The target was the bacterial response regulator PleD: MISPTDILHGKVLIVDDLEANTLLLERMLRGAGYVAITSTMNPGEVCALHLKNHYDLILLDLQMPGMDGFHVMEELRTIEPNGYLPVLVITAQPDHKLRALKAGAKDFISKPFDLADVLARVNNMLEVRLLHMEAKNYSKTLEQKIQEVEASRALIVRGN

The starting design was a 64-residue minibinder: DKRRRIEIFLQNFRQLVAVYAPDFEAILRGGGEDREERLEDLLEEFIRAVKVFIREFERILREQ

A model of the two together, with the target as the first chain:
Amino acid sequence: MISPTDILHGKVLIVDDLEANTLLLERMLRGAGYVAITSTMNPGEVCALHLKNHYDLILLDLQMPGMDGFHVMEELRTIEPNGYLPVLVITAQPDHKLRALKAGAKDFISKPFDLADVLARVNNMLEVRLLHMEAKNYSKTLEQKIQEVEASRALIVRGN
Amino acid sequence: DKRRRIEIFLQNFRQLVAVYAPDFEAILRGGGEDREERLEDLLEEFIRAVKVFIREFERILREQ
Repeated sequence: MISPTDILHGKVLIVDDLEANTLLLERMLRGAGYVAITSTMNPGEVCALHLKNHYDLILLDLQMPGMDGFHVMEELRTIEPNGYLPVLVITAQPDHKLRALKAGAKDFISKPFDLADVLARVNNMLEVRLLHMEAKNYSKTLEQKIQEVEASRALIVRGN
Repeated sequence: DKRRRIEIFLQNFRQLVAVYAPDFEAILRGGGEDREERLEDLLEEFIRAVKVFIREFERILREQ
């Protein structure tokens, strides 16, 4: 079972080219007790940051000049190693929703930001991520136990 | 457009104030010998955030 404390320690990356947006989102999350928040105003470094820091959730603004947020989503999909990485898309444009879903977005936040909405969606997405990681670790534990039983059976057969 | 961007800005600015207000209130209720220093630090942080928002608003107004 995932505790509220586990959720608050989830690693969150905020990606938005406007400093006002990163500042507000950081404050919203820190005010609610999230302790592992990174932000960047440079969409070009998102994949490198993720490979280095292994985030649990990425909040990604689609409306960034220069580098399209959809391209960032596609790059993240290609480098996602061994698991589910939730991306929470931020947009002011409702016609981007279907395209973002096809690109792998798991949920959306509309601009302007609402504190309760942001907190609810971040909490839910981190809970799903952490449950996925817990299920994966449990599966590894079971595989290890099966191999231990099989090794023990092999020793019994040999020893008679 | 410009009108829509101003509307988004104003709502986000309202949220900025809303997320800072409880933290000021918590320091006032909590007390302690370092209360004044904590208030000054939080006020300084808030002023920096407001300046970032003012710069963004000025940018929106200058465009087209």

The site on PleD combined a helical face, bearing Glu19, Ala20, Leu23, Leu24, Arg27 and Met28, with nearby Leu18 and the stretch from Lys111 to Leu115. The binder laid two helices across it. The first covered the target's Leu24 and Pro112, the second covered its Ala20 and Leu23, and each formed a salt bridge to its Arg27. All structures and binding outcomes here were computed, not measured.

Each trial mutated the incumbent, the best binder up to that point. The first changed glutamine 11 to glutamate and phenylalanine 53 to alanine. Gln11 had rested on the target's Pro112, and Phe53 on its Ala20 and Leu24. The pair was predicted to destabilize the complex. Glu11 kept its contact, but Ala53 only grazed Ala20, and the salt bridge from binder Arg55 to target Glu19 disappeared. Removing the ring probably left nonpolar surface uncovered.

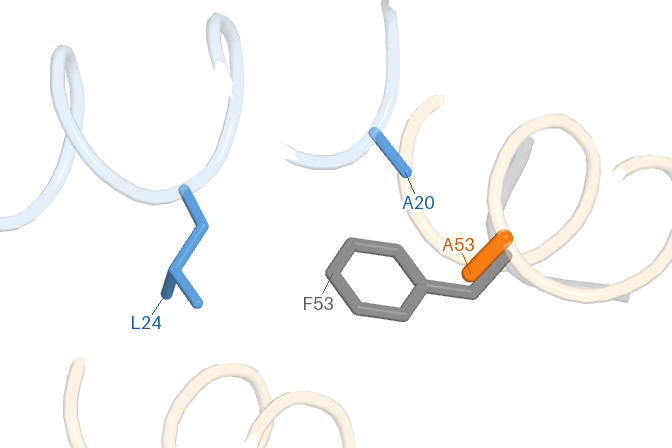
Phenylalanine 53 to alanine near target Ala20 and Leu24, with the old side chain gray, the new one orange and target residues blue. Only one of the repeated predictions is pictured each time, with dashes for its possible hydrogen bonds; the description keeps to bonds found in a majority of the models.

Trial 2 changed isoleucine 8 to arginine and leucine 16 to lysine. Ile8 had packed against PleD's Lys111 and Pro112, and Leu16 against its Leu24. The prediction was a greatly destabilized complex. No reliable binding arrangement emerged, plausibly because charged groups are costly to bury against hydrocarbon.

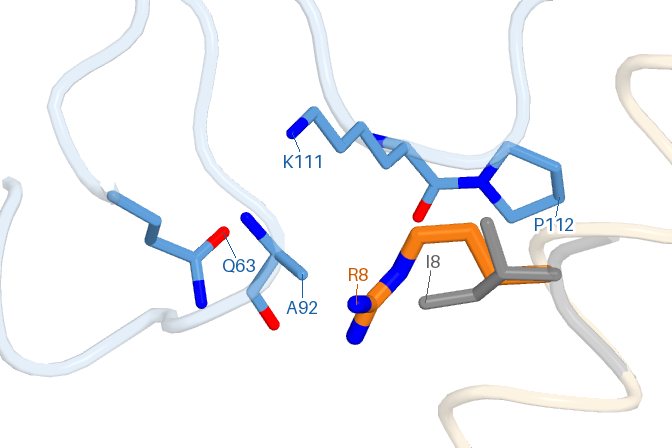
Isoleucine 8 to arginine, overlaid on the earlier design's pose, with target Ala92, Lys111 and Pro112.

In trial 3, arginine 4 to methionine accompanied valine 52 to phenylalanine. Arg4 had brushed the target's Lys111, while Val52 sat against its Glu19, Ala20 and Leu23. Together they were predicted to destabilize the complex severely. Met4 lay lightly against target Ala92 and Gln93, Phe52 met the same residues as valine, and the binder's Arg55 lost its salt bridge. The ring may have been too bulky for the space.

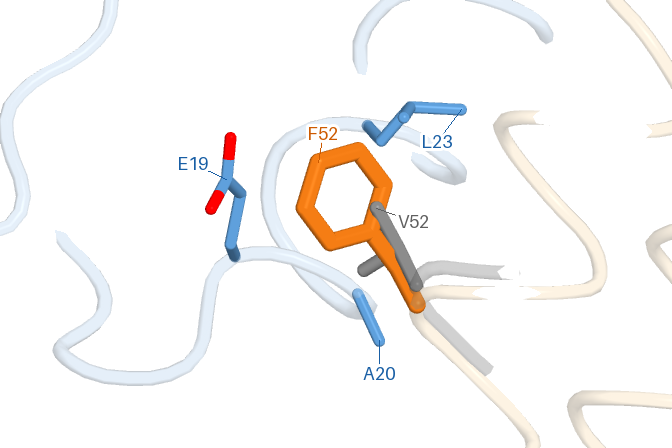
Valine 52 to phenylalanine beside target Glu19, Ala20 and Leu23.

Trial 4 changed glutamine 15 to methionine and alanine 49 to isoleucine. Gln15 had packed on the target's Leu24 and Met28 and hydrogen-bonded to its Leu115 backbone, and Ala49 had touched its Leu23. These mutations were predicted to stabilize the complex, and the variant became the incumbent. Met15 lay against target Leu24, Met28, Asp114 and Leu115, while Ile49 stayed on Leu23. Fuller hydrophobic packing at one or both positions apparently outweighed losing the hydrogen bond and the binder's Arg55 salt bridge.

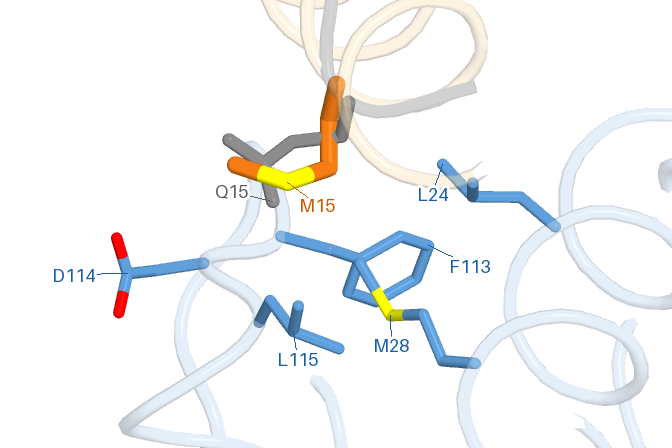
Glutamine 15 to methionine among target Leu24, Met28, Asp114 and Leu115.

Trial 5 combined isoleucine 8 to leucine, at the contact with PleD's Pro112, and methionine 15 to phenylalanine, in the hollow between its Leu24, Met28 and Leu115. Strong destabilization was predicted. Leu8 shifted to target Ala92, and Phe15 exchanged target Asp114 for Phe113. The binder's Asn12 lost both its packing on Pro112 and its hydrogen bond to the Phe113 backbone, suggesting that the new shapes had unseated the first helix from that loop.

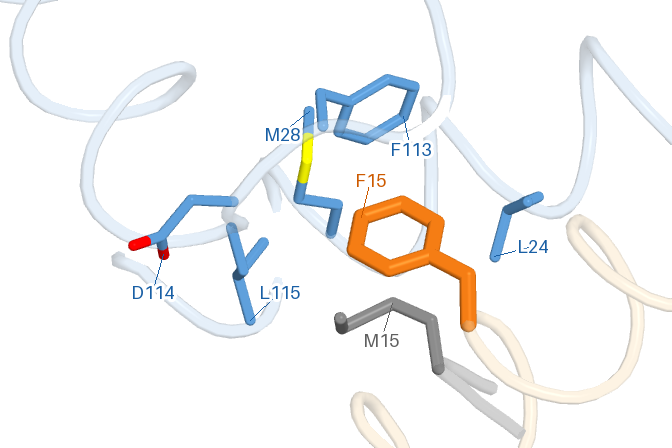
Methionine 15 to phenylalanine with target Leu24, Met28, Phe113 and Leu115.

Trial 6 introduced leucine 10 to arginine, arginine 38 to glutamine and glutamate 44 to arginine. None of the original residues had steady contact with PleD. The combination was predicted to destabilize the complex. The replacements made no lasting contacts either, so the interface offered no explanation.

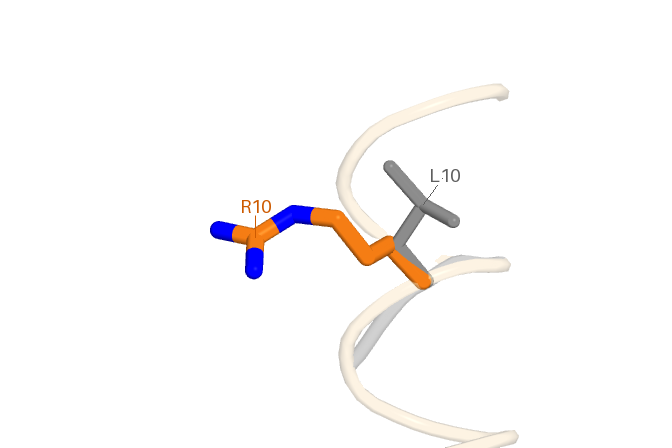
Leucine 10 to arginine, with no target residue close enough to draw.

Trial 7 changed methionine 15 to phenylalanine, valine 19 to glutamine and glutamate 56 to aspartate. Met15 had occupied its hollow, Val19 had packed on the target's Arg27 and Leu115, and Glu56 had skimmed its Leu18 and Ala20. The complex was predicted to be much less stable. Gln19 formed a backbone hydrogen bond with Arg27, Asp56 bonded to the backbone of target Glu19 and Ala20, and the binder's Arg55 salt bridge returned. However, neither Phe15 nor Gln19 packed on Leu115, and binder Phe53 left target Leu24. The polar gains evidently did not repay the lost packing.

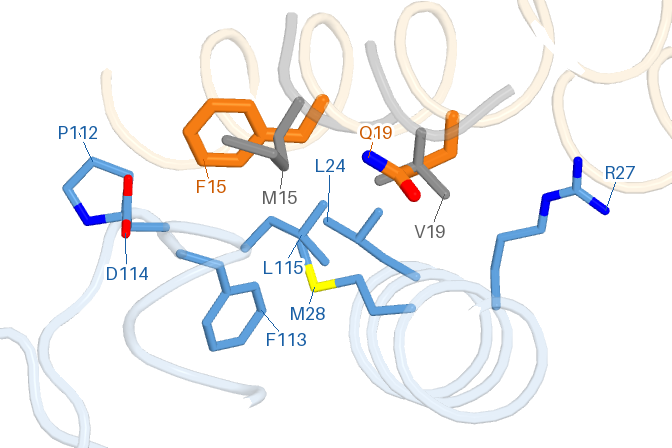
Methionine 15 to phenylalanine and valine 19 to glutamine near target Leu24, Arg27, Met28 and Leu115.

In trial 8 the mutations were glutamine 11 to tyrosine, leucine 16 to phenylalanine and glutamate 45 to aspartate. The original residues had met PleD's Pro112, Leu24 and Arg27, respectively, the last through a salt bridge. A large loss of stability was predicted, and the binder could not be placed with confidence. The rings may have crowded the interface, or the shorter acid may have fallen short of Arg27.

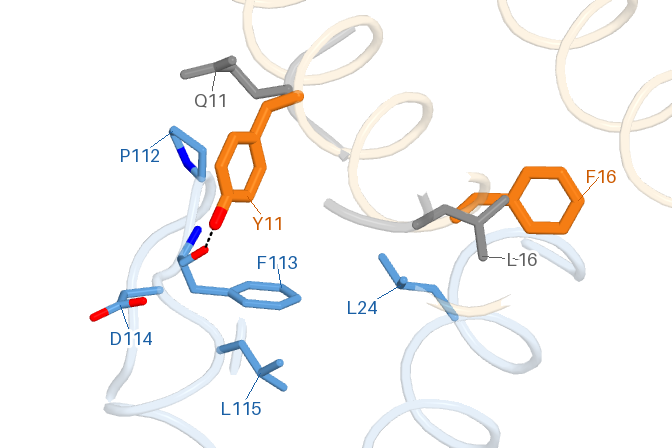
Glutamine 11 to tyrosine and leucine 16 to phenylalanine near target Leu24 and Pro112.

Trial 9 paired arginine 4 to lysine with valine 52 to phenylalanine. In the incumbent, Arg4 hydrogen-bonded to the target's Ala92 backbone, and Val52 lay on its Glu19, Ala20 and Leu23. This pair was predicted to destabilize the complex greatly. Lys4 lost the bond, and Phe52 found no new partners. The parallel with trial 3 cast suspicion on the ring, although Arg4 had been replaced both times.

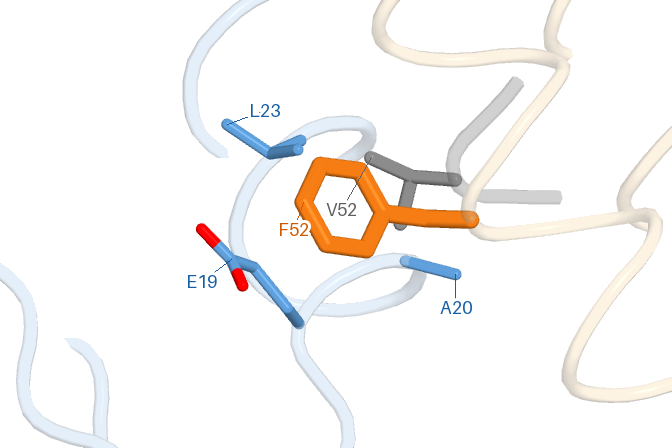
Valine 52 to phenylalanine against target Glu19, Ala20 and Leu23.

Trial 10 changed phenylalanine 53 to tyrosine and glutamate 56 to methionine. Phe53 had spanned PleD's Ala20 and Leu24, and Glu56 had lightly touched its Leu18 and Ala20. The predicted effect was destabilizing. Tyr53 hydrogen-bonded to the Ala20 backbone but no longer packed on Leu24, while Met56 stayed peripheral. A hydroxyl may have been a poor fit for this largely nonpolar spot.

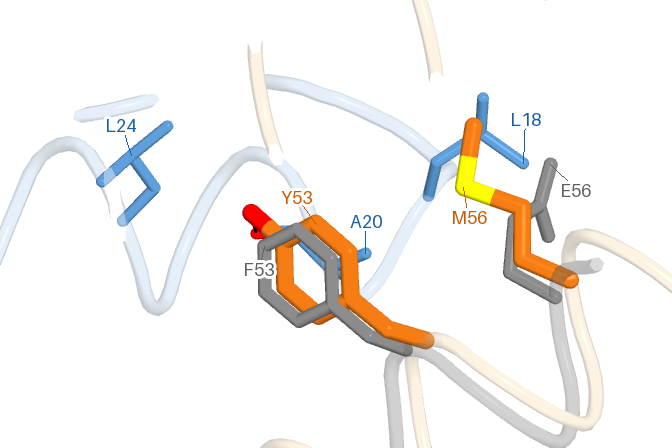
Phenylalanine 53 to tyrosine and glutamate 56 to methionine near target Leu18, Ala20 and Leu24.

Trial 11 made the changes methionine 15 to isoleucine and phenylalanine 53 to isoleucine, altering residues that had both packed on the target's Leu24. The complex was predicted to be sharply destabilized. Ile15 reached only target Leu24 and Phe113, and Ile53 made only glancing contacts. Binder Gln11 gained a hydrogen bond to the Phe113 backbone, but Asn12 lost its own, and binder Val19 left target Leu115. Isoleucine, though hydrophobic, probably lacked the reach of the residues it replaced.

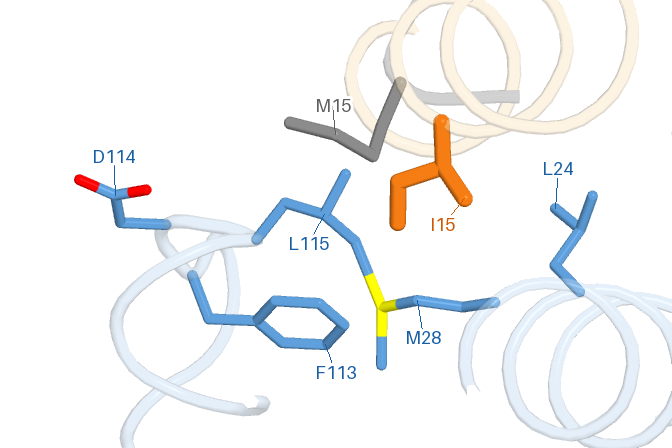
Methionine 15 to isoleucine with target Leu24, Met28, Phe113 and Leu115.

Trial 12 changed aspartate 23 to leucine and isoleucine 49 to leucine. Asp23 had formed a salt bridge with PleD's Arg27, and Ile49 had packed on its Leu23. The calculation predicted heavy destabilization. The leucine at binder position 23 merely brushed Arg27. Leu49 kept its partner, but binder Met15 came away from target Leu24. Either the missing charge pair or the altered branching could have been responsible.

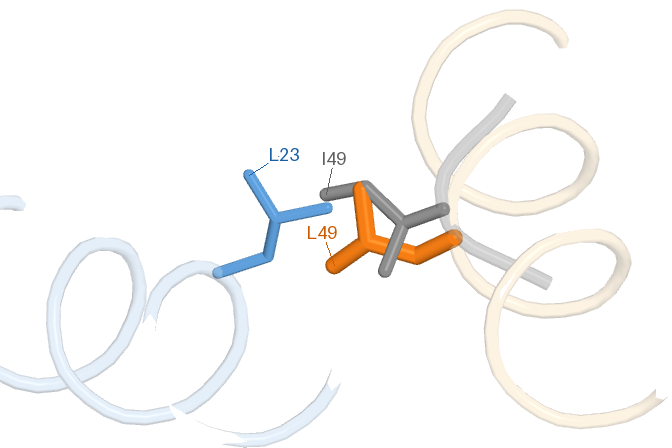
Isoleucine 49 to leucine beside target Leu23.

Trial 13 brought methionine 15 to glutamate together with glutamate 45 to lysine. Met15 had nestled among the target's Leu24, Met28, Asp114 and Leu115, and Glu45 had paired with its Arg27. The mutations were predicted to destabilize the complex profoundly. No dependable pose was found. In the incumbent's arrangement, Glu15 would have been buried near an acid and Lys45 would have faced an arginine, both likely repulsive.

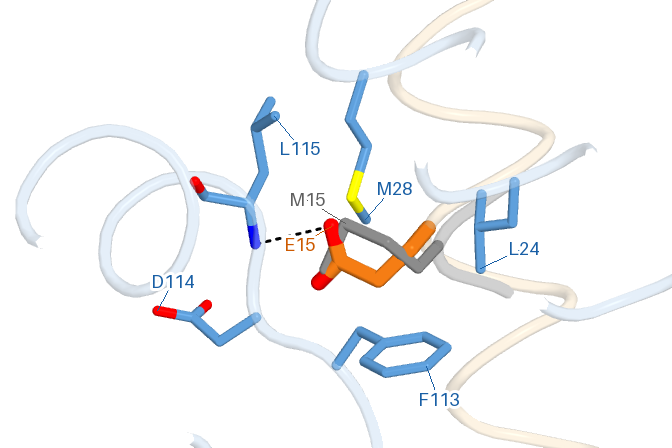
Methionine 15 to glutamate with target Leu24, Met28, Asp114 and Leu115.

Trial 14 changed proline 22 to leucine, glutamate 44 to arginine and isoleucine 60 to methionine, none of which had steadily touched PleD. The set was predicted to stabilize the complex and was carried forward as the incumbent. Only Leu22 reached the target, grazing Leu115. Binder Asn12 added packing on target Phe113, and binder Glu56 bonded to the backbone of target Glu19 despite their like charges, while Phe53 slipped off target Leu24. Replacing proline may have steadied the first helix, but no mutation was tested alone.

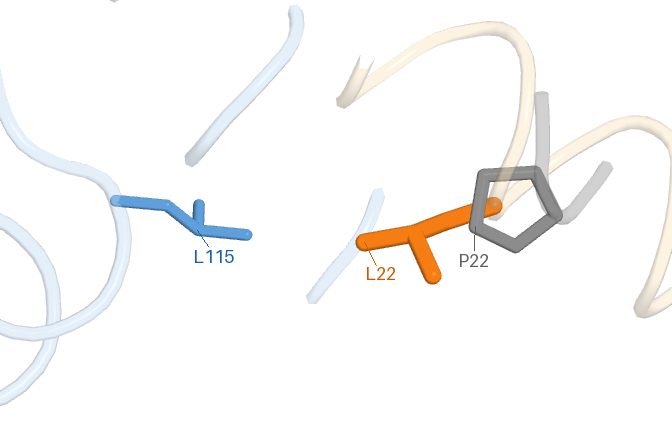
Proline 22 to leucine near target Leu115.

Trial 15 comprised phenylalanine 9 to alanine, valine 17 to isoleucine and phenylalanine 46 to tyrosine. Only Phe9 had reached the target, just touching Ala20. A less stable complex was predicted. None of the new residues held a contact with PleD, although binder Phe53 regained target Leu24. The large ring at position 9 may have supported the binder's own fold.

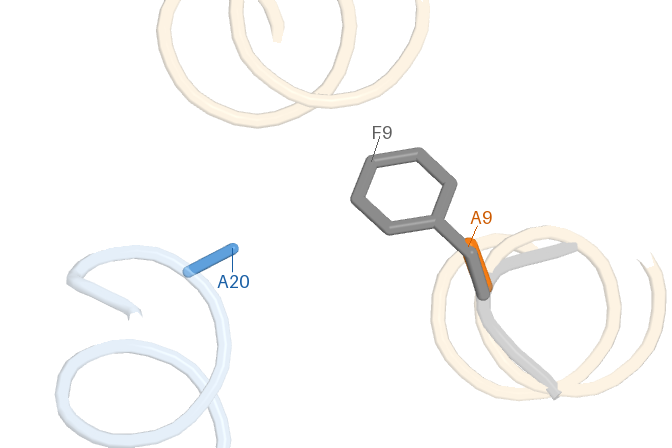
Phenylalanine 9 to alanine near target Ala20.

Trial 16 made only valine 17 to isoleucine and phenylalanine 46 to tyrosine, both away from the interface. Predicted stability was essentially unchanged, and the incumbent remained. Neither replacement engaged PleD, though binder Met15 lost contact with target Asp114. The comparison pointed to the removal of Phe9 as the cost in trial 15.

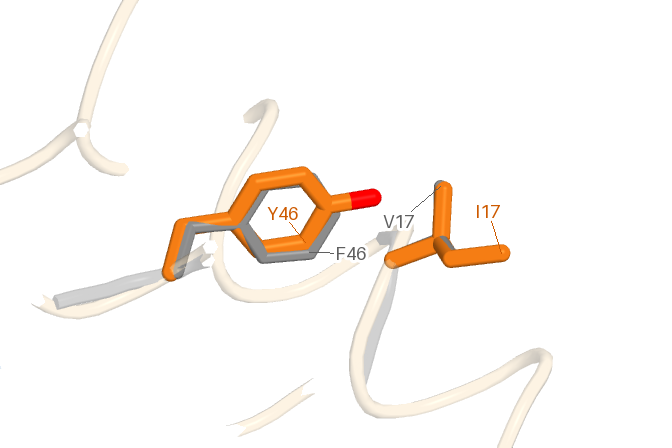
Valine 17 to isoleucine and phenylalanine 46 to tyrosine, with no target residue near enough to show.

Trial 17 changed isoleucine 8 to methionine and isoleucine 49 to leucine. Ile8 had rested on the target's Lys111 and Pro112, and Ile49 on its Leu23. The pair was predicted to destabilize the complex severely. Both positions kept their partners, and Met8 added target Ala92. Yet binder Asn12 lost its packing on target Phe113, and Met15 left target Leu24, as in trial 12. That repetition suggested that branching at position 49 influenced how the whole binder sat.

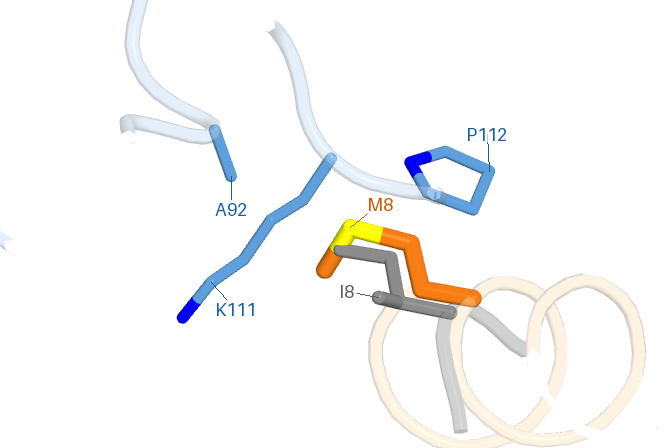
Isoleucine 8 to methionine with target Ala92, Lys111 and Pro112.

In trial 18, aspartate 1 to serine joined valine 17 to isoleucine and arginine 38 to glutamine. All lacked steady contact with PleD. The complex was predicted to be about as stable as before, so the mutations were not retained. The new side chains also stayed clear of the target, which probably explained their tolerance.

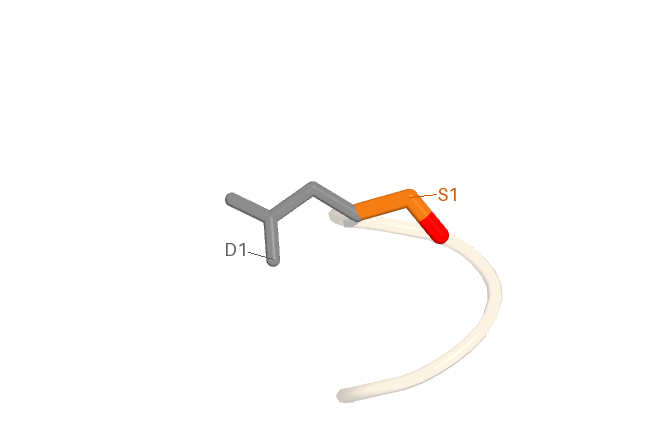
Aspartate 1 to serine, with no target residue within drawing distance.

Trial 19 changed isoleucine 8 to alanine, leucine 22 to arginine and phenylalanine 53 to tyrosine. Ile8 had packed on PleD's Lys111 and Pro112, Leu22 had grazed its Leu115, and Phe53 had covered its Ala20. These were predicted to destabilize the complex. Ala8 scarcely reached Pro112, and Tyr53 again bonded to the Ala20 backbone. Arg22 skimmed a broad area, including target Arg27, Met28 and Leu115, but such loose contacts probably could not replace close packing.

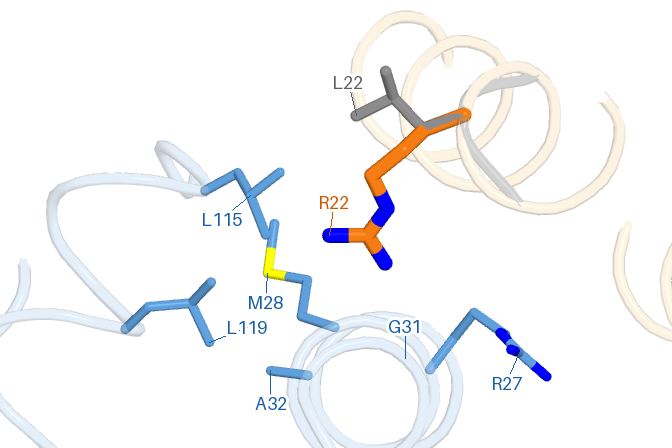
Leucine 22 to arginine near target Arg27, Met28, Gly31 and Leu115.

The best design was therefore that of trial 14, carrying Met15, Leu22, Arg44, Ile49 and Met60. It was predicted to form a far more stable complex than the starting design, with a confidently modelled interface.

Its sequence was: DKRRRIEIFLQNFRMLVAVYALDFEAILRGGGEDREERLEDLLREFIRIVKVFIREFERMLREQ

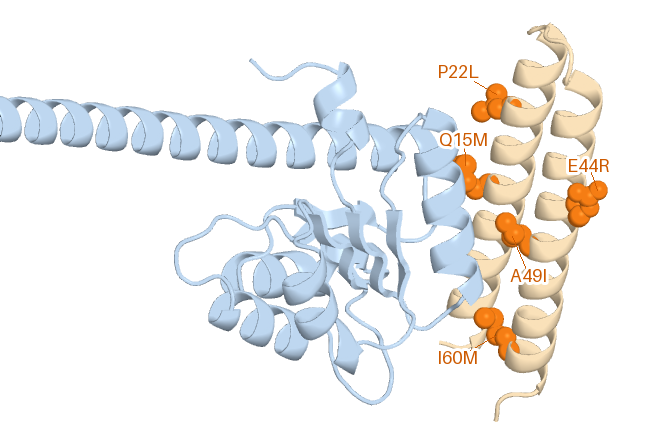
The final complex, with the target pale blue, the binder pale orange and side chains that differ from the start as orange spheres.

The predictions favored closely fitted hydrophobic side chains over PleD's nonpolar surface, though most positions were tested only in combination. On the binder's first helix, these were Ile8 against target Pro112, Leu16 against Leu24, Val19 against Leu115, and a flexible, unbranched Met15 between Leu24, Met28 and Leu115. On the second, they were Ile49 and a compact Val52 against target Leu23, with Phe53 over Ala20. Polar support came from binder Asn12, bonded to the target's Phe113 backbone, and from the acids Asp23 and Glu45, paired with its Arg27. Keeping the binder's Phe9 was also favored, as was the set of mutations that removed Pro22.

The predictions disfavored variants with charges at binder positions 8, 15 or 16, rings at 15, 16 or 52, leucine at 49, replacements for Ile8 or Phe53, or loss of either acid facing the target's Arg27. Added hydrogen bonds did not rescue variants that gave up close packing.